Interviewer: What surface does this binder cover?

Designer: A patch of helices and adjoining loops on an ArnR1-like winged helix-turn-helix domain-containing protein, where hydrophobic side chains mix with charged ones. Every structure and outcome here is a computational prediction, and none comes from an assay.

Interviewer: The target sequence is: MVSLPLDDIKSHILWKLHIRRIWGGKHTAIENVAKGVQNHLRGDYIEMAKKLIKHGFILSKPTSYGQQISLNPRKMEEIIKLVTEFANKTGKHLI

The starting 80-residue minibinder is: SLLAFIRRLYKIVRIAIERGADEAGMRAVVRRLKRLYRENKGLFSEQQQRVIREHLRTKFEIIKNYLRSYRERMAAEARQ

Structure prediction before any mutation:
Amino acid sequence: MVSLPLDDIKSHILWKLHIRRIWGGKHTAIENVAKGVQNHLRGDYIEMAKKLIKHGFILSKPTSYGQQISLNPRKMEEIIKLVTEFANKTGKHLI
Amino acid sequence: SLLAFIRRLYKIVRIAIERGADEAGMRAVVRRLKRLYRENKGLFSEQQQRVIREHLRTKFEIIKNYLRSYRERMAAEARQ
Repeated sequence: MVSLPLDDIKSHILWKLHIRRIWGGKHTAIENVAKGVQNHLRGDYIEMAKKLIKHGFILSKPTSYGQQISLNPRKMEEIIKLVTEFANKTGKHLI
Repeated sequence: SLLAFIRRLYKIVRIAIERGADEAGMRAVVRRLKRLYRENKGLFSEQQQRVIREHLRTKFEIIKNYLRSYRERMAAEARQ
């Protein structure tokens, strides 16, 4: 199995959140970044989501139901650049 | 270019958020975004115009979520 580049996983997570418009005050469970991902890659996606929180691309809010995340509006220019490049490269919607 | 124009629209929203814009400020941002689209859409194909409109919809959602969070923060601070 050819491993995915870490930049592709990063951009894929950001794209997944962007198409659902999960920005700022709107949240989703951190586990959802791995939804639909091949089983052997799901851990990589969760780990990358945690790095994105550390680096400020993703906001995290602890709740009684677990960690809730959303895209950080203070980094929207950077996020949109990555998402648009990813969508163009992979043929996905909302370039 | 299309990407440059889209990023310009997001920059306007990001700056407003960083400056702590209130509801009136964000209404002005929405008007500015709509004006920029109207003035520039003729430079883009119909397909490109659809892409820009999807990004405008995203920016309006970001503003809505920002204002919800803004009002929640103001209410919490008022109770201190």

How do they meet?

Designer: Binder helix 1 lies against the target's helical residues M76, E77, I80, K81 and T84. Binder helix 3 shares M76 and I80 and reaches the target's loop residues R21, W23 and I95. Each mutant builds on the running best, initially this design.

Interviewer: Take V to M at position 13, E to R at 18 and I to W at 62. Binder V13 and I62 touch target M76, I62 also meets W23, and E18 grazes R74. Is binding increased, decreased or unchanged?

Designer: Decreased, in the prediction, with no reliable placement on the target. Larger side chains may crowd M76, but no single mutation can be blamed.

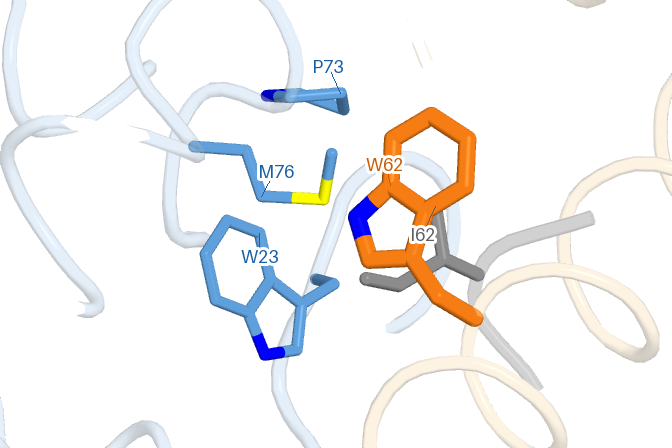
I to W at position 62, with the old side chain gray, the new one orange, and target W23, P73 and M76 blue. In every panel, a dashed line is a polar contact in that particular model; the text goes by what most predictions agree on, which may be fewer bonds.

Interviewer: K to L at position 11 and E to D at 61 replace residues resting on target E77 and R21, respectively. Improvement or liability?

Designer: A predicted liability. The bound arrangement is uncertain, though removing one charge and shortening another's reach could weaken attraction to those partners.

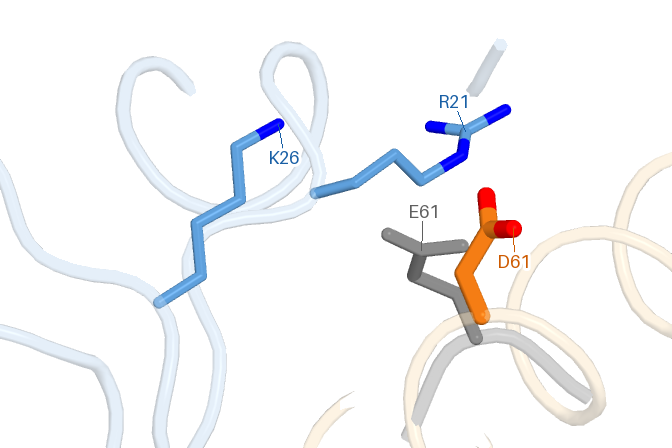
E to D at position 61, near target R21 and K26.

Interviewer: Binder R7 lies against target K81, while R14 touches R74 and forms a salt bridge with E77. True or false: R to E at both positions 7 and 14 costs binding.

Designer: True, predicted binding falls, so the starting design stays. No dependable structure emerges, but glutamate at 14 cannot keep that bridge and may repel E77.

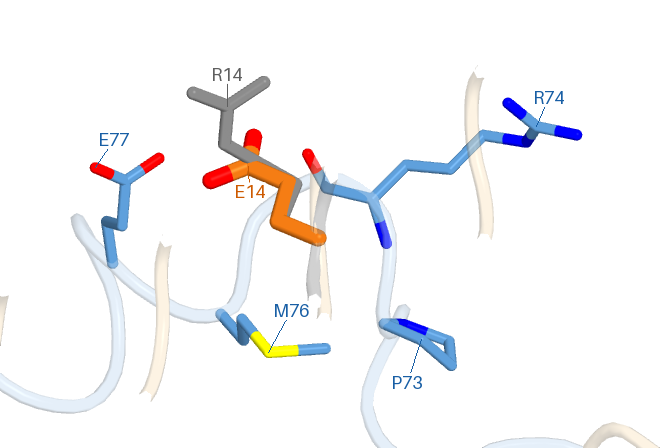
R to E at position 14, laid onto the earlier design's pose beside target P73, R74, M76 and E77.

Interviewer: How would you classify R to L at position 7 alone, replacing that neighbor of target K81?

Designer: Predicted binding is greatly increased, and this becomes the running best. Leucine settles against target E77 and I80. It probably helps by covering hydrophobic surface and removing a positive charge beside K81.

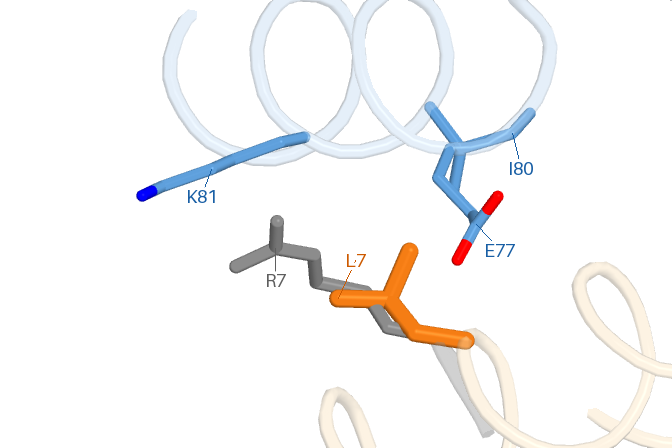
R to L at position 7, with target E77, I80 and K81.

Interviewer: Consider L to K at position 7, on target E77 and I80, with I to F at 62, on W23 and M76. Does that help or hurt?

Designer: It hurts predicted binding badly, leaving no trustworthy pose. Both a charge beside I80 and a bulky ring beside W23 are plausible causes.

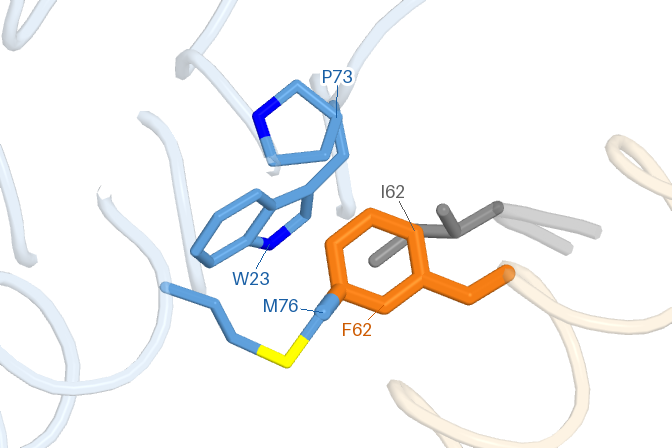
I to F at position 62, with target W23, P73 and M76.

Interviewer: Now E to N at position 54, R to G at 57 and S to E at 69. Binder E54 bridges to target R21, R57 leans on it, and S69 has no consistent partner. True or false: binding suffers.

Designer: False; it gains predicted binding, and all three carry forward. N54 hydrogen-bonds to target R21 and the backbone of I95, E69 bonds to the backbone of target G25, and G57 only brushes R21. The new bonds may help, as may removing an arginine beside another, but their contributions aren't separated.

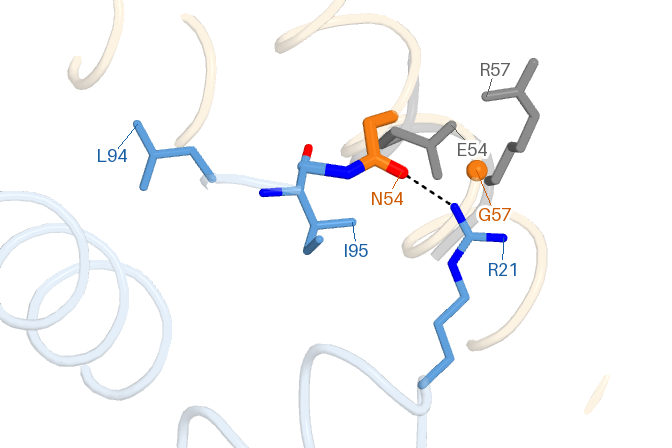
E to N at position 54 and R to G at 57, with target R21, L94 and I95.

Interviewer: Classify N to E at position 54, T to F at 58 and E to S at 69. N54 and E69 make those bonds, while T58 touches target H18 and W23 and hydrogen-bonds to R21.

Designer: Predicted binding is sharply decreased. Positions 54 and 69 lose steady contact, and F58 touches target H18 and R21 without the hydrogen bond. Binder I17 gains target P73, but R14, H55 and N65 lose M76, I80 and W23, respectively, suggesting that the binder shifts.

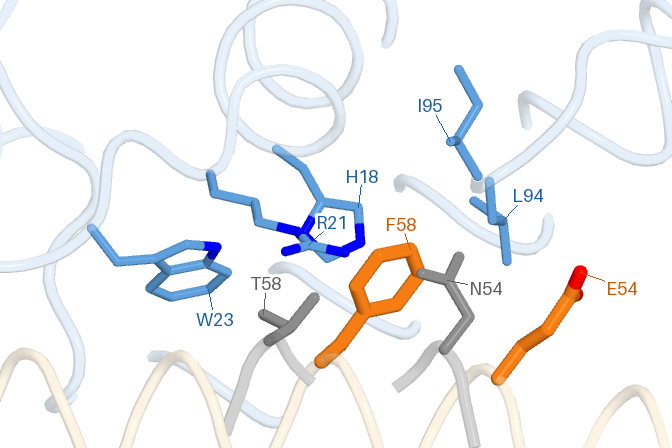
T to F at position 58 and N to E at 54, with target H18, R21, W23 and I95.

Interviewer: What about I to A at position 6, Y to W at 10 and R to K at 14? I6 skims target I80, Y10 covers M76 and I80, and R14 touches R74 and M76 while bridging to E77. Benefit or liability?

Designer: A severe predicted liability, with no convincing complex. Tryptophan may not fit tyrosine's space, and lysine may not reproduce arginine's broad contact.

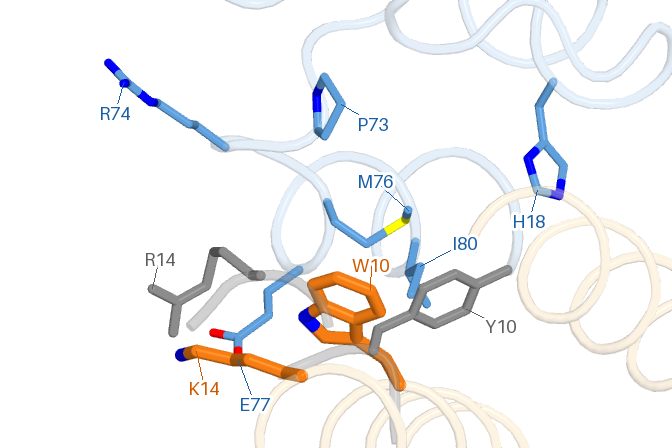
Y to W at position 10 and R to K at 14, with target R74, M76, E77 and I80.

Interviewer: Binder L7 now touches target E77, I80 and K81, and E18 rests on R74. True or false: L to F at position 7 with E to A at 18 sacrifices binding.

Designer: True, much predicted binding is lost, and the placement is unresolved. The rigid ring may fit poorly, or losing the acid beside R74 may matter.

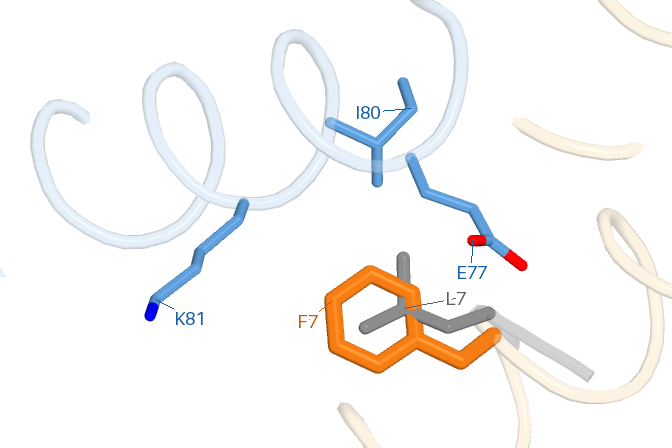
L to F at position 7, with target E77, I80 and K81.

Interviewer: K to R at position 11 changes a residue lying on target E77. Does binding rise, fall or hold?

Designer: It is predicted to hold about level, so the running best keeps lysine. Arginine adds a salt bridge to E77, perhaps worth little because binder R14 already pairs with it.

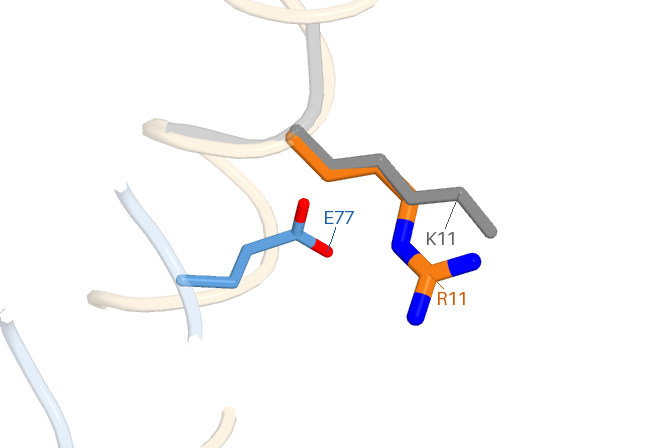
K to R at position 11, beside target E77.

Interviewer: Take A to K at position 24, N to H at 54 and G to E at 57. A24, in helix 2, has no regular partner, N54 bonds to target R21 and I95, and G57 grazes R21. Improvement or liability?

Designer: A liability, as modelled. K24 stays unengaged and E57 hardly reaches R21. H54 still touches I95 but loses the hydrogen bonds, a possible cause.

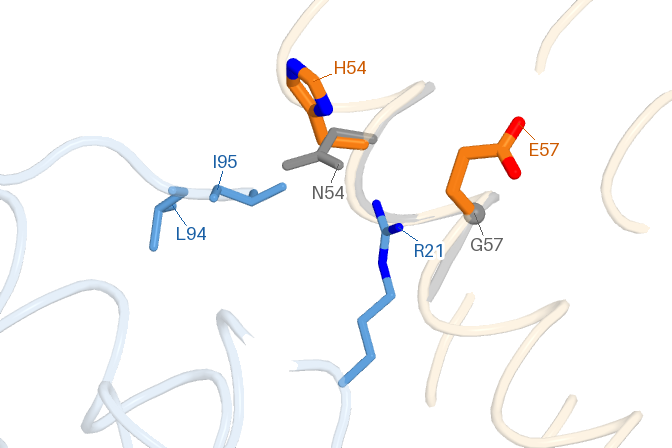
N to H at position 54 and G to E at 57, with target R21, L94 and I95.

Interviewer: Next are G to Y at position 57, I to M at 62 and R to Y at 68. G57 skims target R21, I62 sits on W23 and M76, and R68 brushes G25 and K26. True or false: these cost binding.

Designer: True, with a large predicted loss. Without a credible pose, I can only suggest that flexible methionine fits less snugly than branched isoleucine, or that the tyrosines crowd the target's loop.

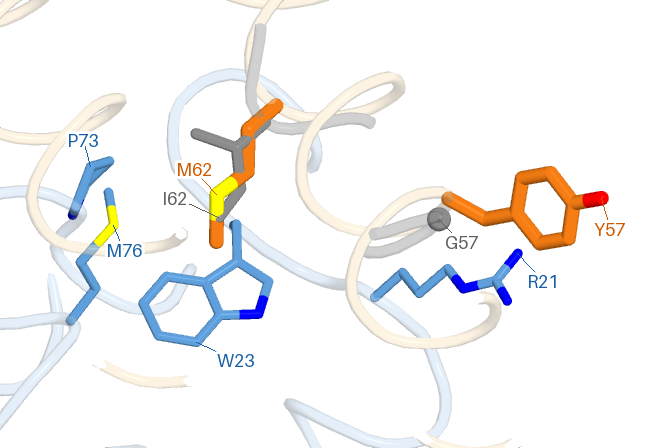
I to M at position 62 and G to Y at 57, with target R21, W23, P73 and M76.

Interviewer: Classify N to L at position 65, R to D at 68 and E to T at 69. N65 and E69 bond to the target backbone at W23 and G25, respectively, and R68 lightly meets G25 and K26.

Designer: Expected binding is greatly decreased, and the binder's position is unclear. Leucine's side chain cannot hydrogen-bond and threonine has less reach than glutamate, so the hold on this loop may fail.

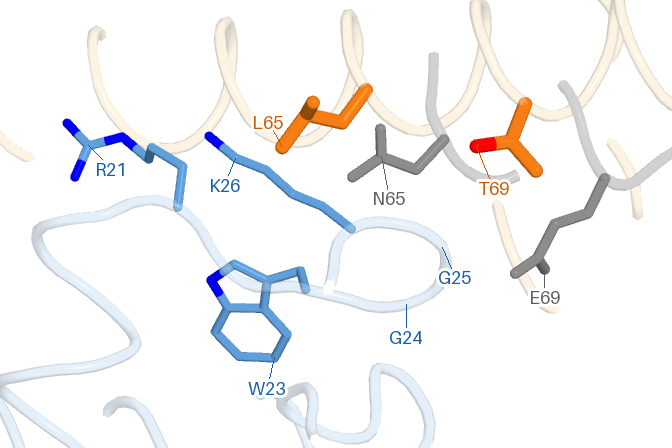
N to L at position 65 and E to T at 69, with target W23, G24, G25 and K26.

Interviewer: Does L to K at position 7 alone, against target E77, I80 and K81, improve binding or impair it?

Designer: It strongly impairs predicted binding. Lysine loses I80 and scarcely meets E77 or K81. A possible charge pair with E77 apparently cannot replace hydrophobic packing.

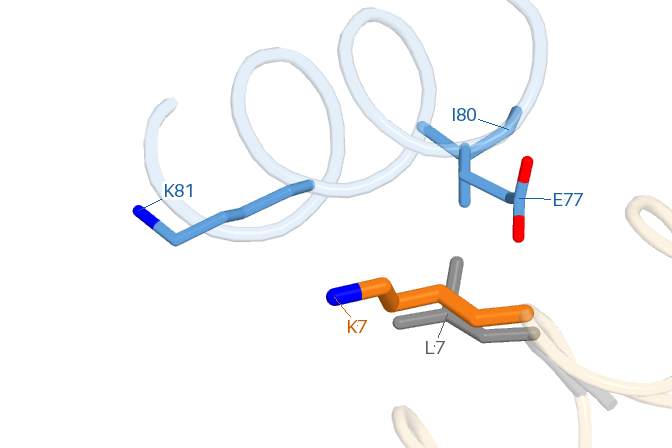
L to K at position 7, with target E77, I80 and K81.

Interviewer: Pair L to E at position 7, on that same patch, with E to D at 61, which touches target R21 and bridges to K26. True or false: binding drops.

Designer: True, steeply, in the prediction. E7 merely grazes K81, and D61 moves its salt bridge to R21. Losing leucine's packing probably contributes, though the shorter acid may too.

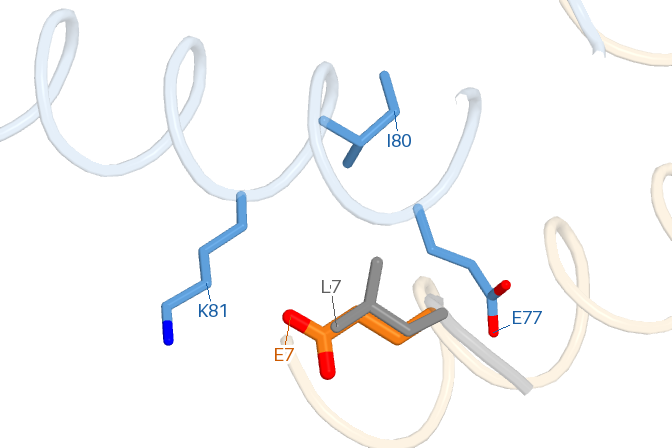
L to E at position 7, with target E77, I80 and K81.

Interviewer: T to K at position 58 replaces the threonine touching target H18 and W23 and bonding to R21. Increased, decreased or unchanged?

Designer: Computed binding is heavily decreased, with no reliable arrangement. A long, positive side chain probably suits neither the available space nor the neighboring R21.

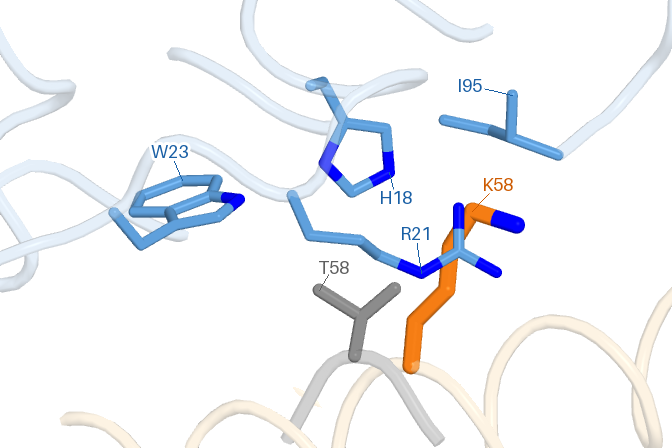
T to K at position 58, with target H18, R21, W23 and I95.

Interviewer: Consider R to D at position 14, E to Q at 18 and H to I at 55. R14 bridges to target E77 and touches R74 and M76, E18 meets R74, and H55 meets I80. Gain or liability?

Designer: A major predicted liability. The complex is too uncertain to read contacts from, but putting an acid beside E77 is a reasonable suspect.

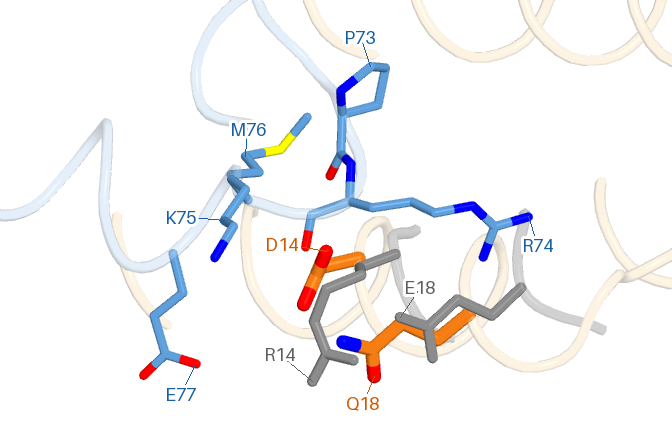
R to D at position 14 and E to Q at 18, with target R74, M76 and E77.

Interviewer: Binder N54 bonds to target R21 and I95, while K59 has no lasting contact. True or false: N to A at position 54 with K to L at 59 costs binding.

Designer: False; predicted binding improves, making this the running best. A54 still touches I95 and bonds to R21 through its own backbone, while L59 just brushes target M76. Binder R14 and E69 stop packing against M76 and G25, respectively. These contacts don't explain the gain, though alanine favors a helix more than asparagine does.

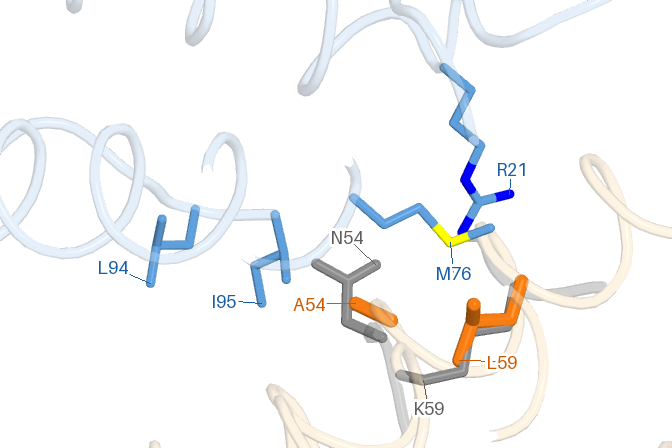
N to A at position 54 and K to L at 59, with target R21, M76, L94 and I95.

Interviewer: Which design comes out best overall?

Designer: That one, predicted to bind far better than the start, with a confidently modelled interface. It carries the new residues L7, A54, G57, L59 and E69, and its sequence is: SLLAFILRLYKIVRIAIERGADEAGMRAVVRRLKRLYRENKGLFSEQQQRVIRAHLGTLFEIIKNYLREYRERMAAEARQ

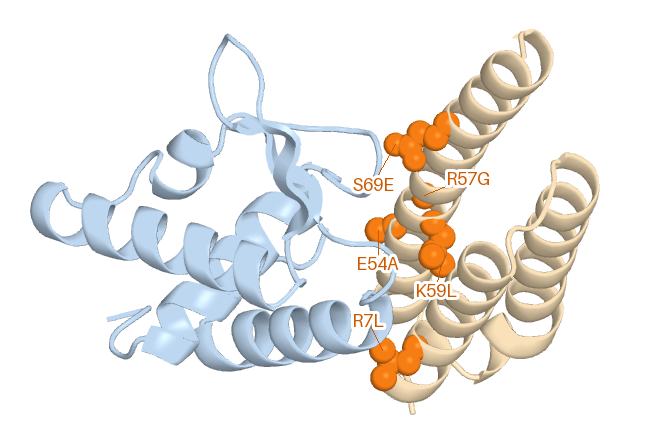
The whole final complex, with the target pale blue, the binder pale orange and side chains that differ from the start as orange spheres.

Interviewer: What does this target want from a binder?

Designer: Most clearly, the predictions favor leucine at position 7, against target E77 and I80. Along binder helix 1, the best design also keeps L3 on target T84, aromatic Y10 and compact V13 on M76, and positive R14 paired with E77. Lysine or arginine serves at 11.

On helix 3, they favor small, polar T58 by target R21 and W23, and branched, hydrophobic I62 on W23 and M76. Binder A54 and H55 cover target I95 and I80, acidic E61 pairs with K26, and N65 bonds to the backbone of W23.

They argue against charge at 7 and lysine at 58. Acids at 14, a shorter acid at 61 and aromatic rings at 7, 58 or 62 also look unfavorable, though that advice is less certain because those mutations only appear alongside others.